The target is IRF3, a protein from Amniota.

Target sequence: GSHMGTPKPRILPWLVSQLDLGQLEGVAWVNKSRTRFRIPWKHGLRQDAQQEDFGIFQAWAEATGAYVPGRDKPDLPTWKRNFRSAMNRKEGLRLAEDRSKDPHDPHKIYEFVNSG

Starting minibinder sequence: QRLRLTLAEIEAEVRRRLGPYAEHQVRPLRNFYRRYLRRGGRDPERAARILRRFLRNLPRYKRLYEQDEQ

Structure prediction before any mutation:
Amino acid sequence: GSHMGTPKPRILPWLVSQLDLGQLEGVAWVNKSRTRFRIPWKHGLRQDAQQEDFGIFQAWAEATGAYVPGRDKPDLPTWKRNFRSAMNRKEGLRLAEDRSKDPHDPHKIYEFVNSG
Amino acid sequence: QRLRLTLAEIEAEVRRRLGPYAEHQVRPLRNFYRRYLRRGGRDPERAARILRRFLRNLPRYKRLYEQDEQ
Repeated sequence: GSHMGTPKPRILPWLVSQLDLGQLEGVAWVNKSRTRFRIPWKHGLRQDAQQEDFGIFQAWAEATGAYVPGRDKPDLPTWKRNFRSAMNRKEGLRLAEDRSKDPHDPHKIYEFVNSG
Repeated sequence: QRLRLTLAEIEAEVRRRLGPYAEHQVRPLRNFYRRYLRRGGRDPERAARILRRFLRNLPRYKRLYEQDEQ
């Protein structure tokens, strides 16, 4: 790695810590055993992207160094694509429900499928 | 119940448990602590419960890092 003493973040441990600390609006565990969680997520391209749409997608881009506020322009489509790709590559994690077309509460639910 | 650990003690435990990956957990933890758990913080009992759960989950974070070492 290019950063001595601080390796690149791994998405799953980073994500679980974000869920446990509850610091991102709408990103939360949805069951007591903490194996299912929700992520706010609007379907498709939107002409009216709001700051609230950035959420975890921006947070992950910042954590990896792919987005530096003030240096880079915001790019929600890229952040969403990169986050989705990172999640899709993880064994033991699956998309359980896709509610991204819900007009009132667009979101996705992911689930850890390995029993501990 | 109020949290009885200082920020320095919490950070030390995270670093002990997670080694070189700890810094990815320490920064958001520090922000959480400053916002909710220092003297004058909002709703300190709830924040303490959240932080205790986070600390109980350190072994899970470690396993996830180890699974991604490849």

Every structure and effect described here is a computed prediction, and none rests on a binding measurement.

The first mutant combines F54M, N57L and D68E in helix 3 of the binder. F54 packs on target S17 and L21, N57 hydrogen bonds to target D20, and D68 contacts target R10 and forms a salt bridge with target K90. The predicted effect is strongly negative, and no reliable pose emerges. Leucine cannot hydrogen bond to the target's aspartate, which may matter, but any of the three mutations could be responsible.

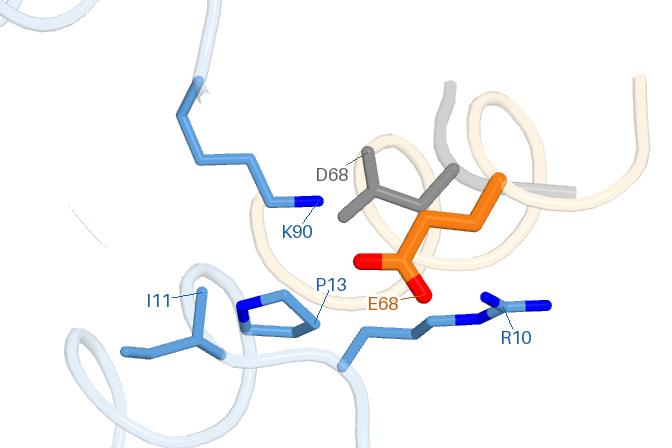
D68E overlaid on the earlier design's pose near target R10, P13 and K90, with the old side chain in gray, the new one in orange and target residues in blue. Throughout, dashed lines are the polar contacts of just the one model drawn; some don't hold up in repeat predictions, and the text doesn't count them.

The starting design remains the current lead and next receives R35Y, Y61F and L64K. R35, in helix 2, grazes target Q23. In helix 3, Y61 packs on target V16 and S17 and hydrogen bonds to target D20, while L64 rests on target L12, P13 and V16. The result is a large negative predicted effect, with the binder's placement uncertain. Putting a charge on a nonpolar patch and removing a hydrogen-bonding hydroxyl are both plausible costs.

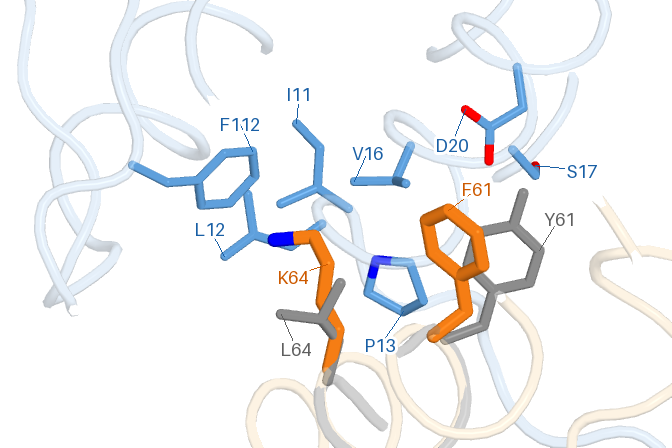
Y61F and L64K overlaid on the earlier pose, near target L12, P13, V16, S17 and D20.

P20F, E23L and H24V alter the start of binder helix 2 and the loop before it. P20 packs on target P7, E23 brushes target T6, and H24 lies along target K8 and P9 while hydrogen bonding to the backbone of target P7. The predicted effect is negative. There is no dependable pose to inspect, though losing a rigid proline or shortening residue 24 could loosen the fit against this target loop.

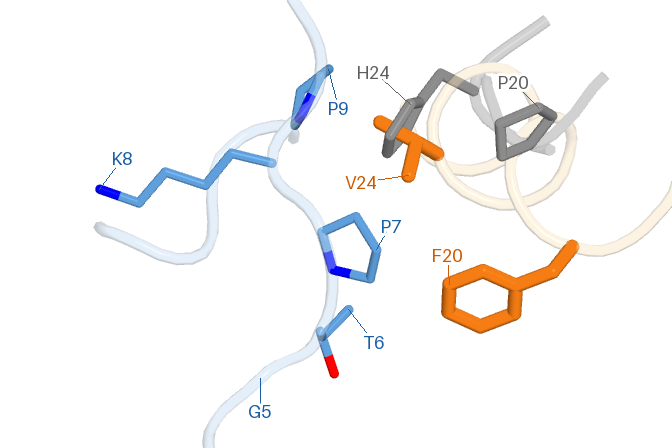
H24V and P20F beside target T6, P7, K8 and P9.

Another mutant carries H24F, R60Y and D68E. H24 lies against the target's P7 to P9 loop, R60 in helix 3 hydrogen bonds to the backbone of target R34, and D68 sits by target R10 and K90. Here too the predicted effect is negative, and the complex is poorly defined. Tyrosine may be unable to reproduce the arginine's hydrogen bond, but the three mutations cannot be judged separately.

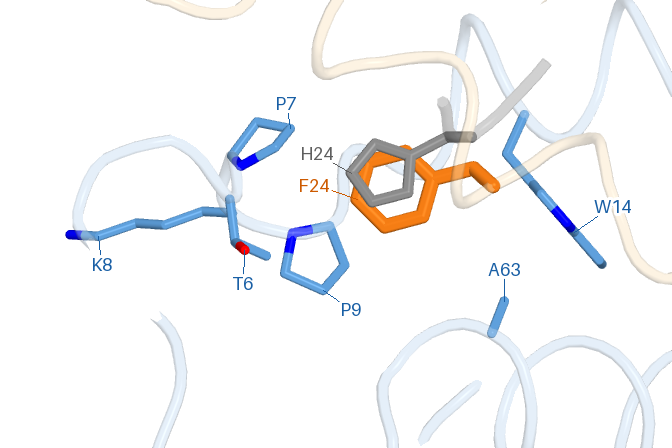
H24F with target P7, K8, P9 and W14.

Y21L and D68Q change opposite ends of the interface. Y21, in binder helix 2, packs on target P7, and D68 pairs with target K90 beside target R10. The predicted effect is sharply negative, with no trustworthy pose. Glutamine lacks the charge for a salt bridge, and leucine lacks a ring to lay against proline, so either loss could contribute.

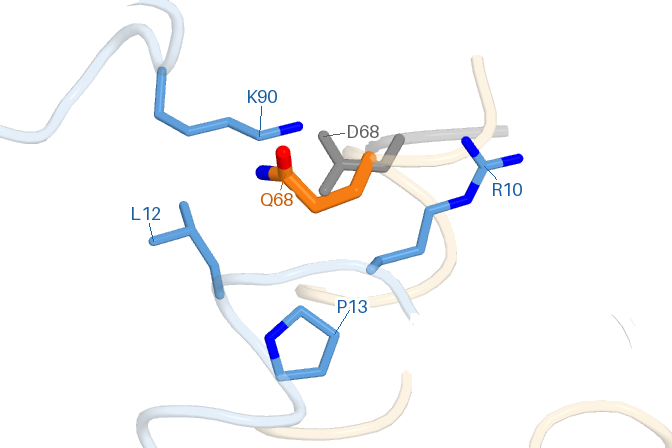
D68Q overlaid on the earlier pose, near target R10, P13 and K90.

Y61F and Y65F remove the hydroxyls from two tyrosines in binder helix 3. Y61 hydrogen bonds to target D20, and Y65 packs on target R10 and P13. This pair has a negative predicted effect, and the model cannot place the binder with confidence. Both rings survive, which suggests that at least one hydroxyl matters, perhaps the one on Y61 that serves the target's aspartate.

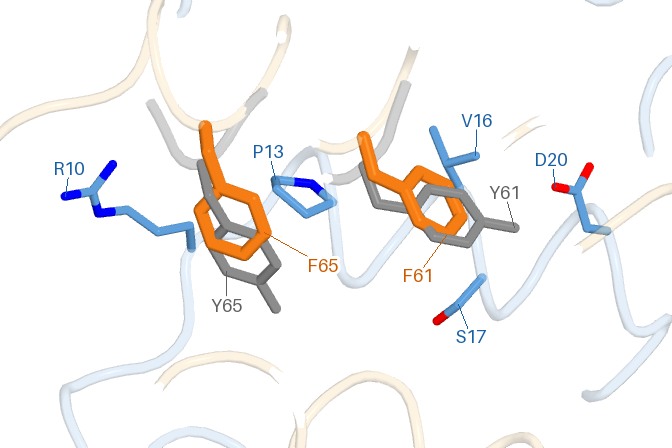
Y61F and Y65F with target R10, P13, V16, S17 and D20.

The next mutant pairs H24F with Y65E. H24 contacts target P7, K8 and P9, and the Y65 ring covers target R10 and P13. The predicted effect is negative by a wide margin, and the pose is unresolved. Glutamate might complement the target's arginine, but it offers little surface for the proline, a possible cost that this pair does not isolate.

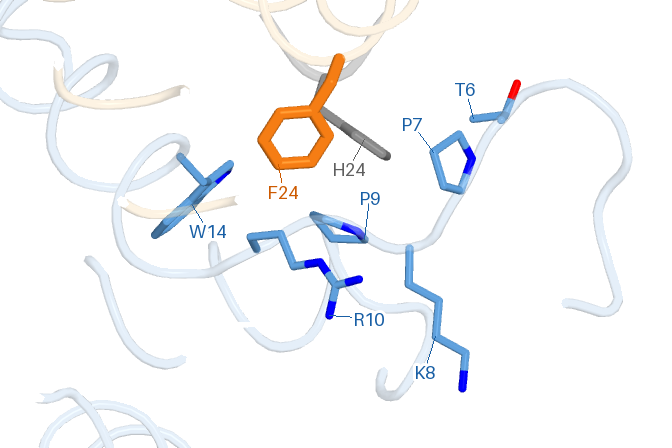
H24F overlaid on the earlier pose, near target P7, K8, P9 and W14.

N57W is made alone, replacing the helix 3 asparagine that packs on and hydrogen bonds to target D20. Its predicted effect is strongly negative. No convincing pose remains, and this time one mutation is accountable. A bulky indole probably crowds the space by the target's aspartate, and the earlier N57L mutant is also consistent with a dislike of larger, greasier side chains here.

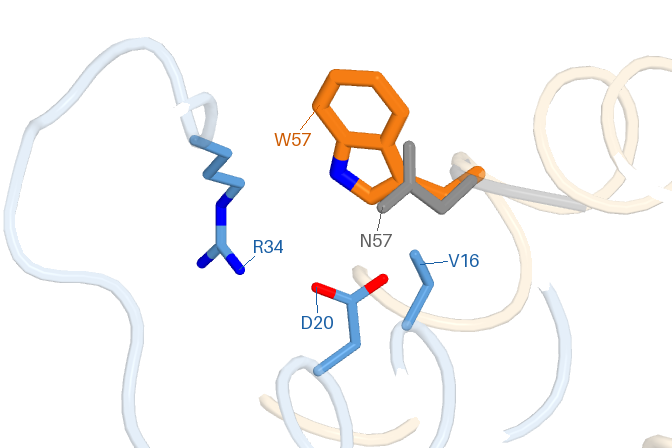
N57W among target V16, D20 and R34.

R60A trims the binder arginine that hydrogen bonds to the backbone of target R34. The predicted effect is negative, again without a credible pose. Alanine can neither reach that backbone nor donate a side-chain hydrogen bond. The arginine therefore seems useful even though its partner is also positively charged, a reading that fits the mutant containing R60Y.

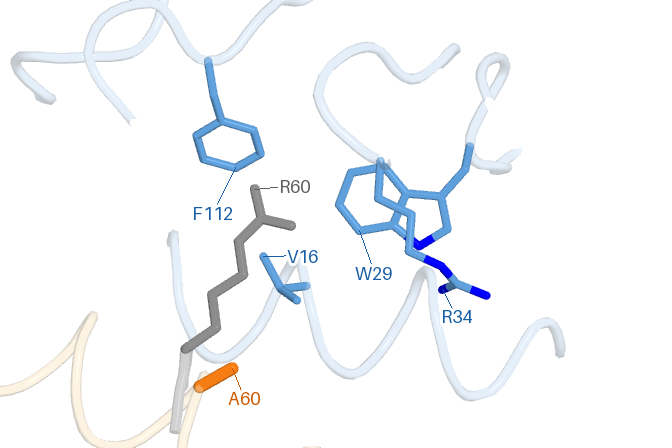
R60A near target V16, W29, R34 and F112.

H24F now comes with N57S. H24 hydrogen bonds to the backbone of target P7 and packs on target K8 and P9, while N57 hydrogen bonds to target D20. The predicted effect is positive, and this mutant becomes the current lead. F24 trades its hydrogen bond for packing along target P7, K8 and P9, and the smaller S57 still hydrogen bonds to target D20. A few contacts fade elsewhere, including binder P20 on target P7. Both new residues appear to suit their surroundings, but neither is tested alone, and H24F has already appeared in mutants that fared poorly.

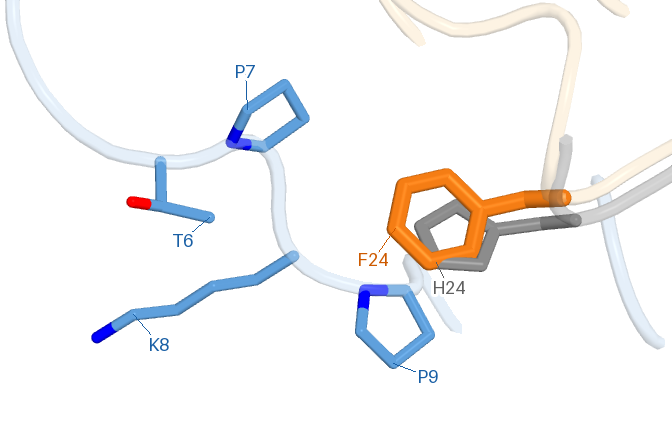
H24F against target T6, P7, K8 and P9.

E69R reverses a charge near the end of binder helix 3, where E69 only skims target R10. The predicted effect is neutral, so the current lead stands. R69 is just as marginal a contact. The backbone of binder D68 gains a hydrogen bond to target R10, while that of binder P28 loses one to target Q23. Position 69 is probably too peripheral for its charge to count.

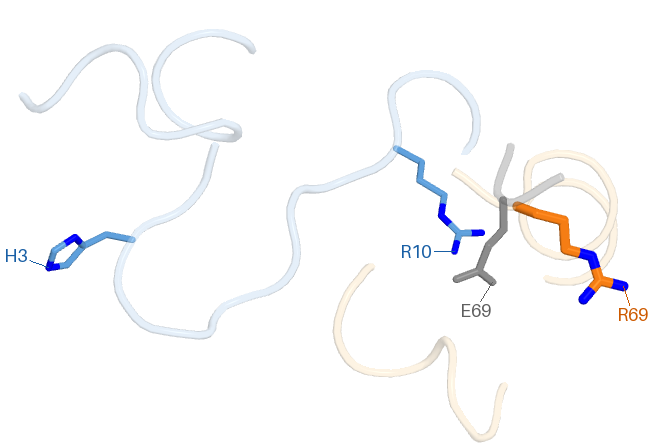
E69R near target H3 and R10.

I50L swaps one nonpolar isomer for another in binder helix 3, where I50 packs on target L21. The mutation has a positive predicted effect and is carried forward. L50 packs on the same leucine, and nearby binder R53 gains a salt bridge with target D20 and a hydrogen bond to the backbone of target L19. The backbone bond from binder P28 to target Q23 is lost. Leucine's different branching may let the helix settle closer to the target's aspartate.

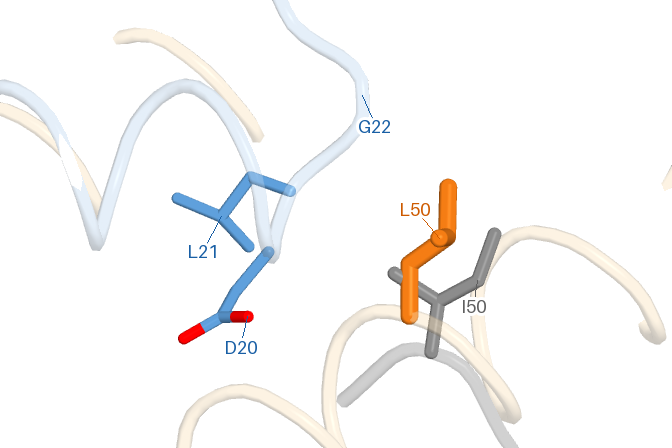
I50L beside target D20, L21 and G22.

V26I, P28L and N31E all fall in binder helix 2. V26 has no lasting target contact, P28 lightly touches target W14, S17, Q18 and L21, and N31 grazes target Q23. Together their predicted effect is positive, and all three enter the current lead. L28 packs on target W14, the backbone of E31 hydrogen bonds to target Q23, and binder Q25 regains a hydrogen bond to target S17. I26 stays out of contact. Replacing proline may both regularize the helix and cover the tryptophan, although the credit cannot be assigned to one mutation.

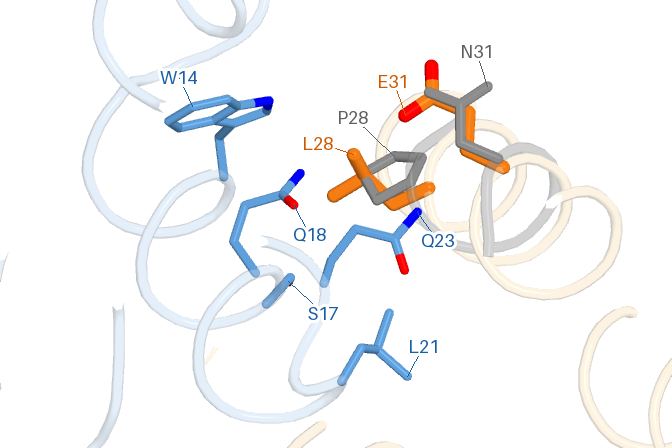
P28L and N31E with target W14, S17, Q18, L21 and Q23.

E69R is made again on this new background, where E69 still sits at the fringe of target R10. The predicted effect is negligible, and the mutation is not kept. R69 makes no persistent target contact, while binder D68 exchanges its salt bridge with target R10 for a backbone hydrogen bond. Those shifts may roughly cancel.

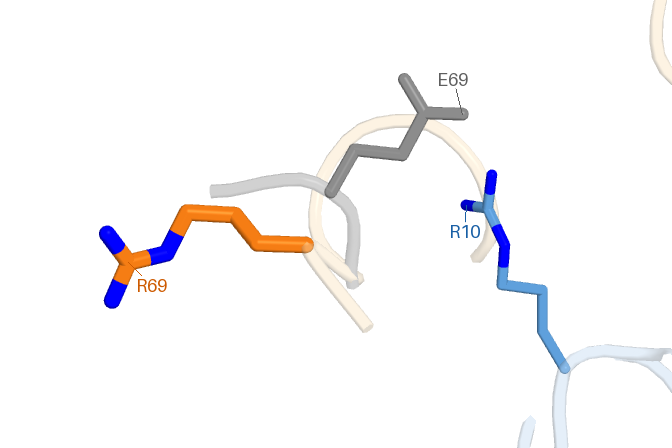
E69R near target R10.

F24Y and F32D change two aromatic residues in binder helix 2. F24 packs along target P7 to P9, and F32 packs on target L21 and Q23. A large negative predicted effect follows. Y24 leaves its site and merely brushes target R10. D32 keeps its neighbors and adds a hydrogen bond to target Q18, but binder Q25, E31 and R35 lose their hydrogen bonds to target S17 and Q23. The extra hydroxyl, the charge beside a target leucine, or both may unseat the helix.

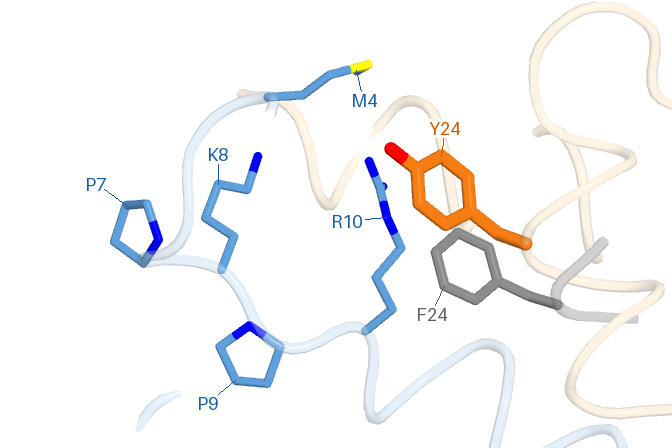
F24Y near target P7, K8, P9 and R10.

F32Y and R53K are conservative substitutions. F32 rests on target L21 and Q23, while R53 forms a salt bridge with target D20 and hydrogen bonds to the backbone of target L19 and D20. The predicted effect is negative. Y32 packs as before, but K53 only packs on target D20 and R34, without the polar bonds. Binder F24 also slips from target P7 and K8 toward target W14. Lysine probably cannot replace arginine's broad, multi-donor tip, though F32Y may share the blame.

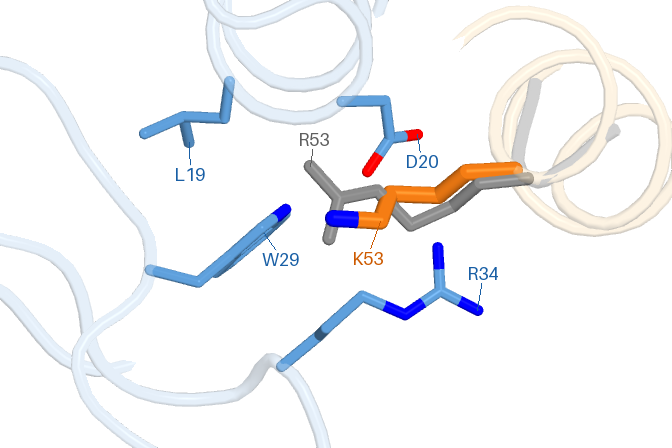
R53K with target L19, D20, W29 and R34.

F24L replaces the binder ring lying along target P7, K8 and P9. The predicted effect is essentially nil, and the current lead keeps F24. L24 packs on the same stretch, suggesting that a nonpolar side chain of adequate reach is enough and aromaticity is optional.

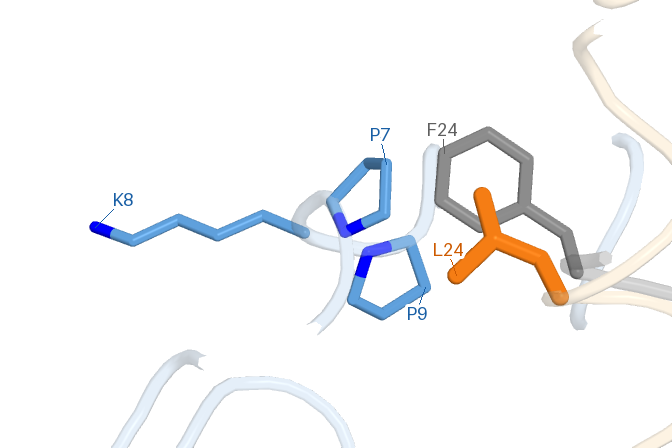
F24L against target P7, K8 and P9.

E31D shortens the binder residue whose backbone hydrogen bonds to target Q23. Its predicted effect is neutral, so E31 stays. D31 makes the same bond, as expected for a contact that does not use the side chain.

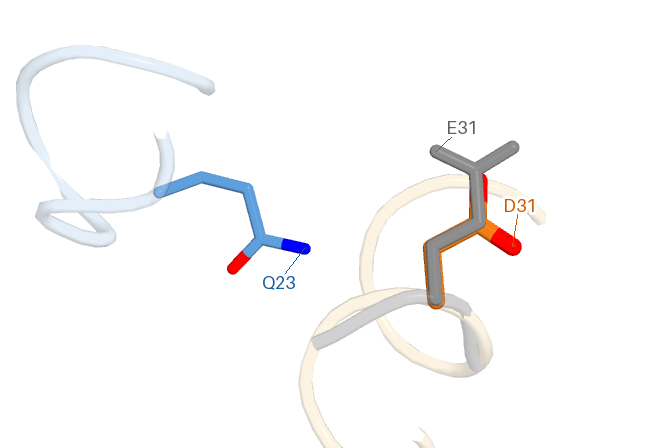
E31D beside target Q23.

The best design overall carries H24F, V26I, P28L, N31E, I50L and N57S. Their combined predicted effect relative to the start is strongly positive, and the interface is modelled with confidence.

Final sequence: QRLRLTLAEIEAEVRRRLGPYAEFQIRLLREFYRRYLRRGGRDPERAARLLRRFLRSLPRYKRLYEQDEQ

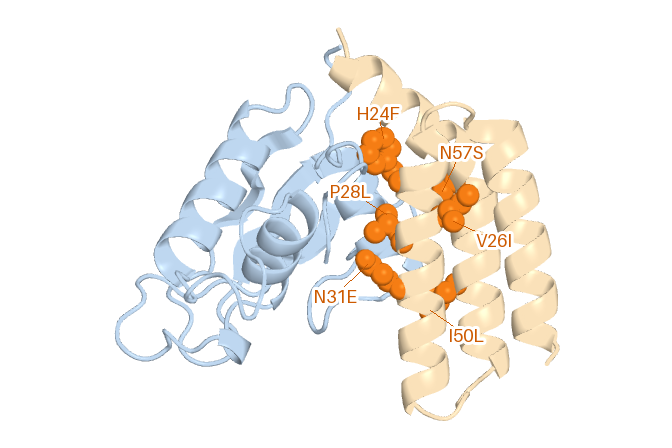
The final complex, with the target in pale blue, the binder in pale orange and the mutated side chains as orange spheres.

The predictions favor a binder that covers the target's L12 to L21 helix with nonpolar side chains. Binder L64 and Y61 lie over target V16, Y65 meets target P13, L28 meets target W14, and F32, L50 and F54 gather around target L21. Phenylalanine or leucine at binder position 24 suits the target's P7 to P9 loop.

Around target D20, they favor well-sized hydrogen bond donors: arginine at binder position 53, a small serine at 57 and tyrosine at 61. Binder R60 reaches the backbone of target R34, and binder D68 supplies a negative charge for target R10 and K90. The substitutions tried at binder positions 31 and 69 in isolation make little difference.

The clearest things to avoid are a bulky residue at binder position 57 and truncation of binder R60. With less certainty, because these mutations come in combinations, the predictions also disfavor charges at binder positions 32, 64 and 65, lysine at 53, tyrosine at 24, loss of the Y61 hydroxyl and replacement of D68.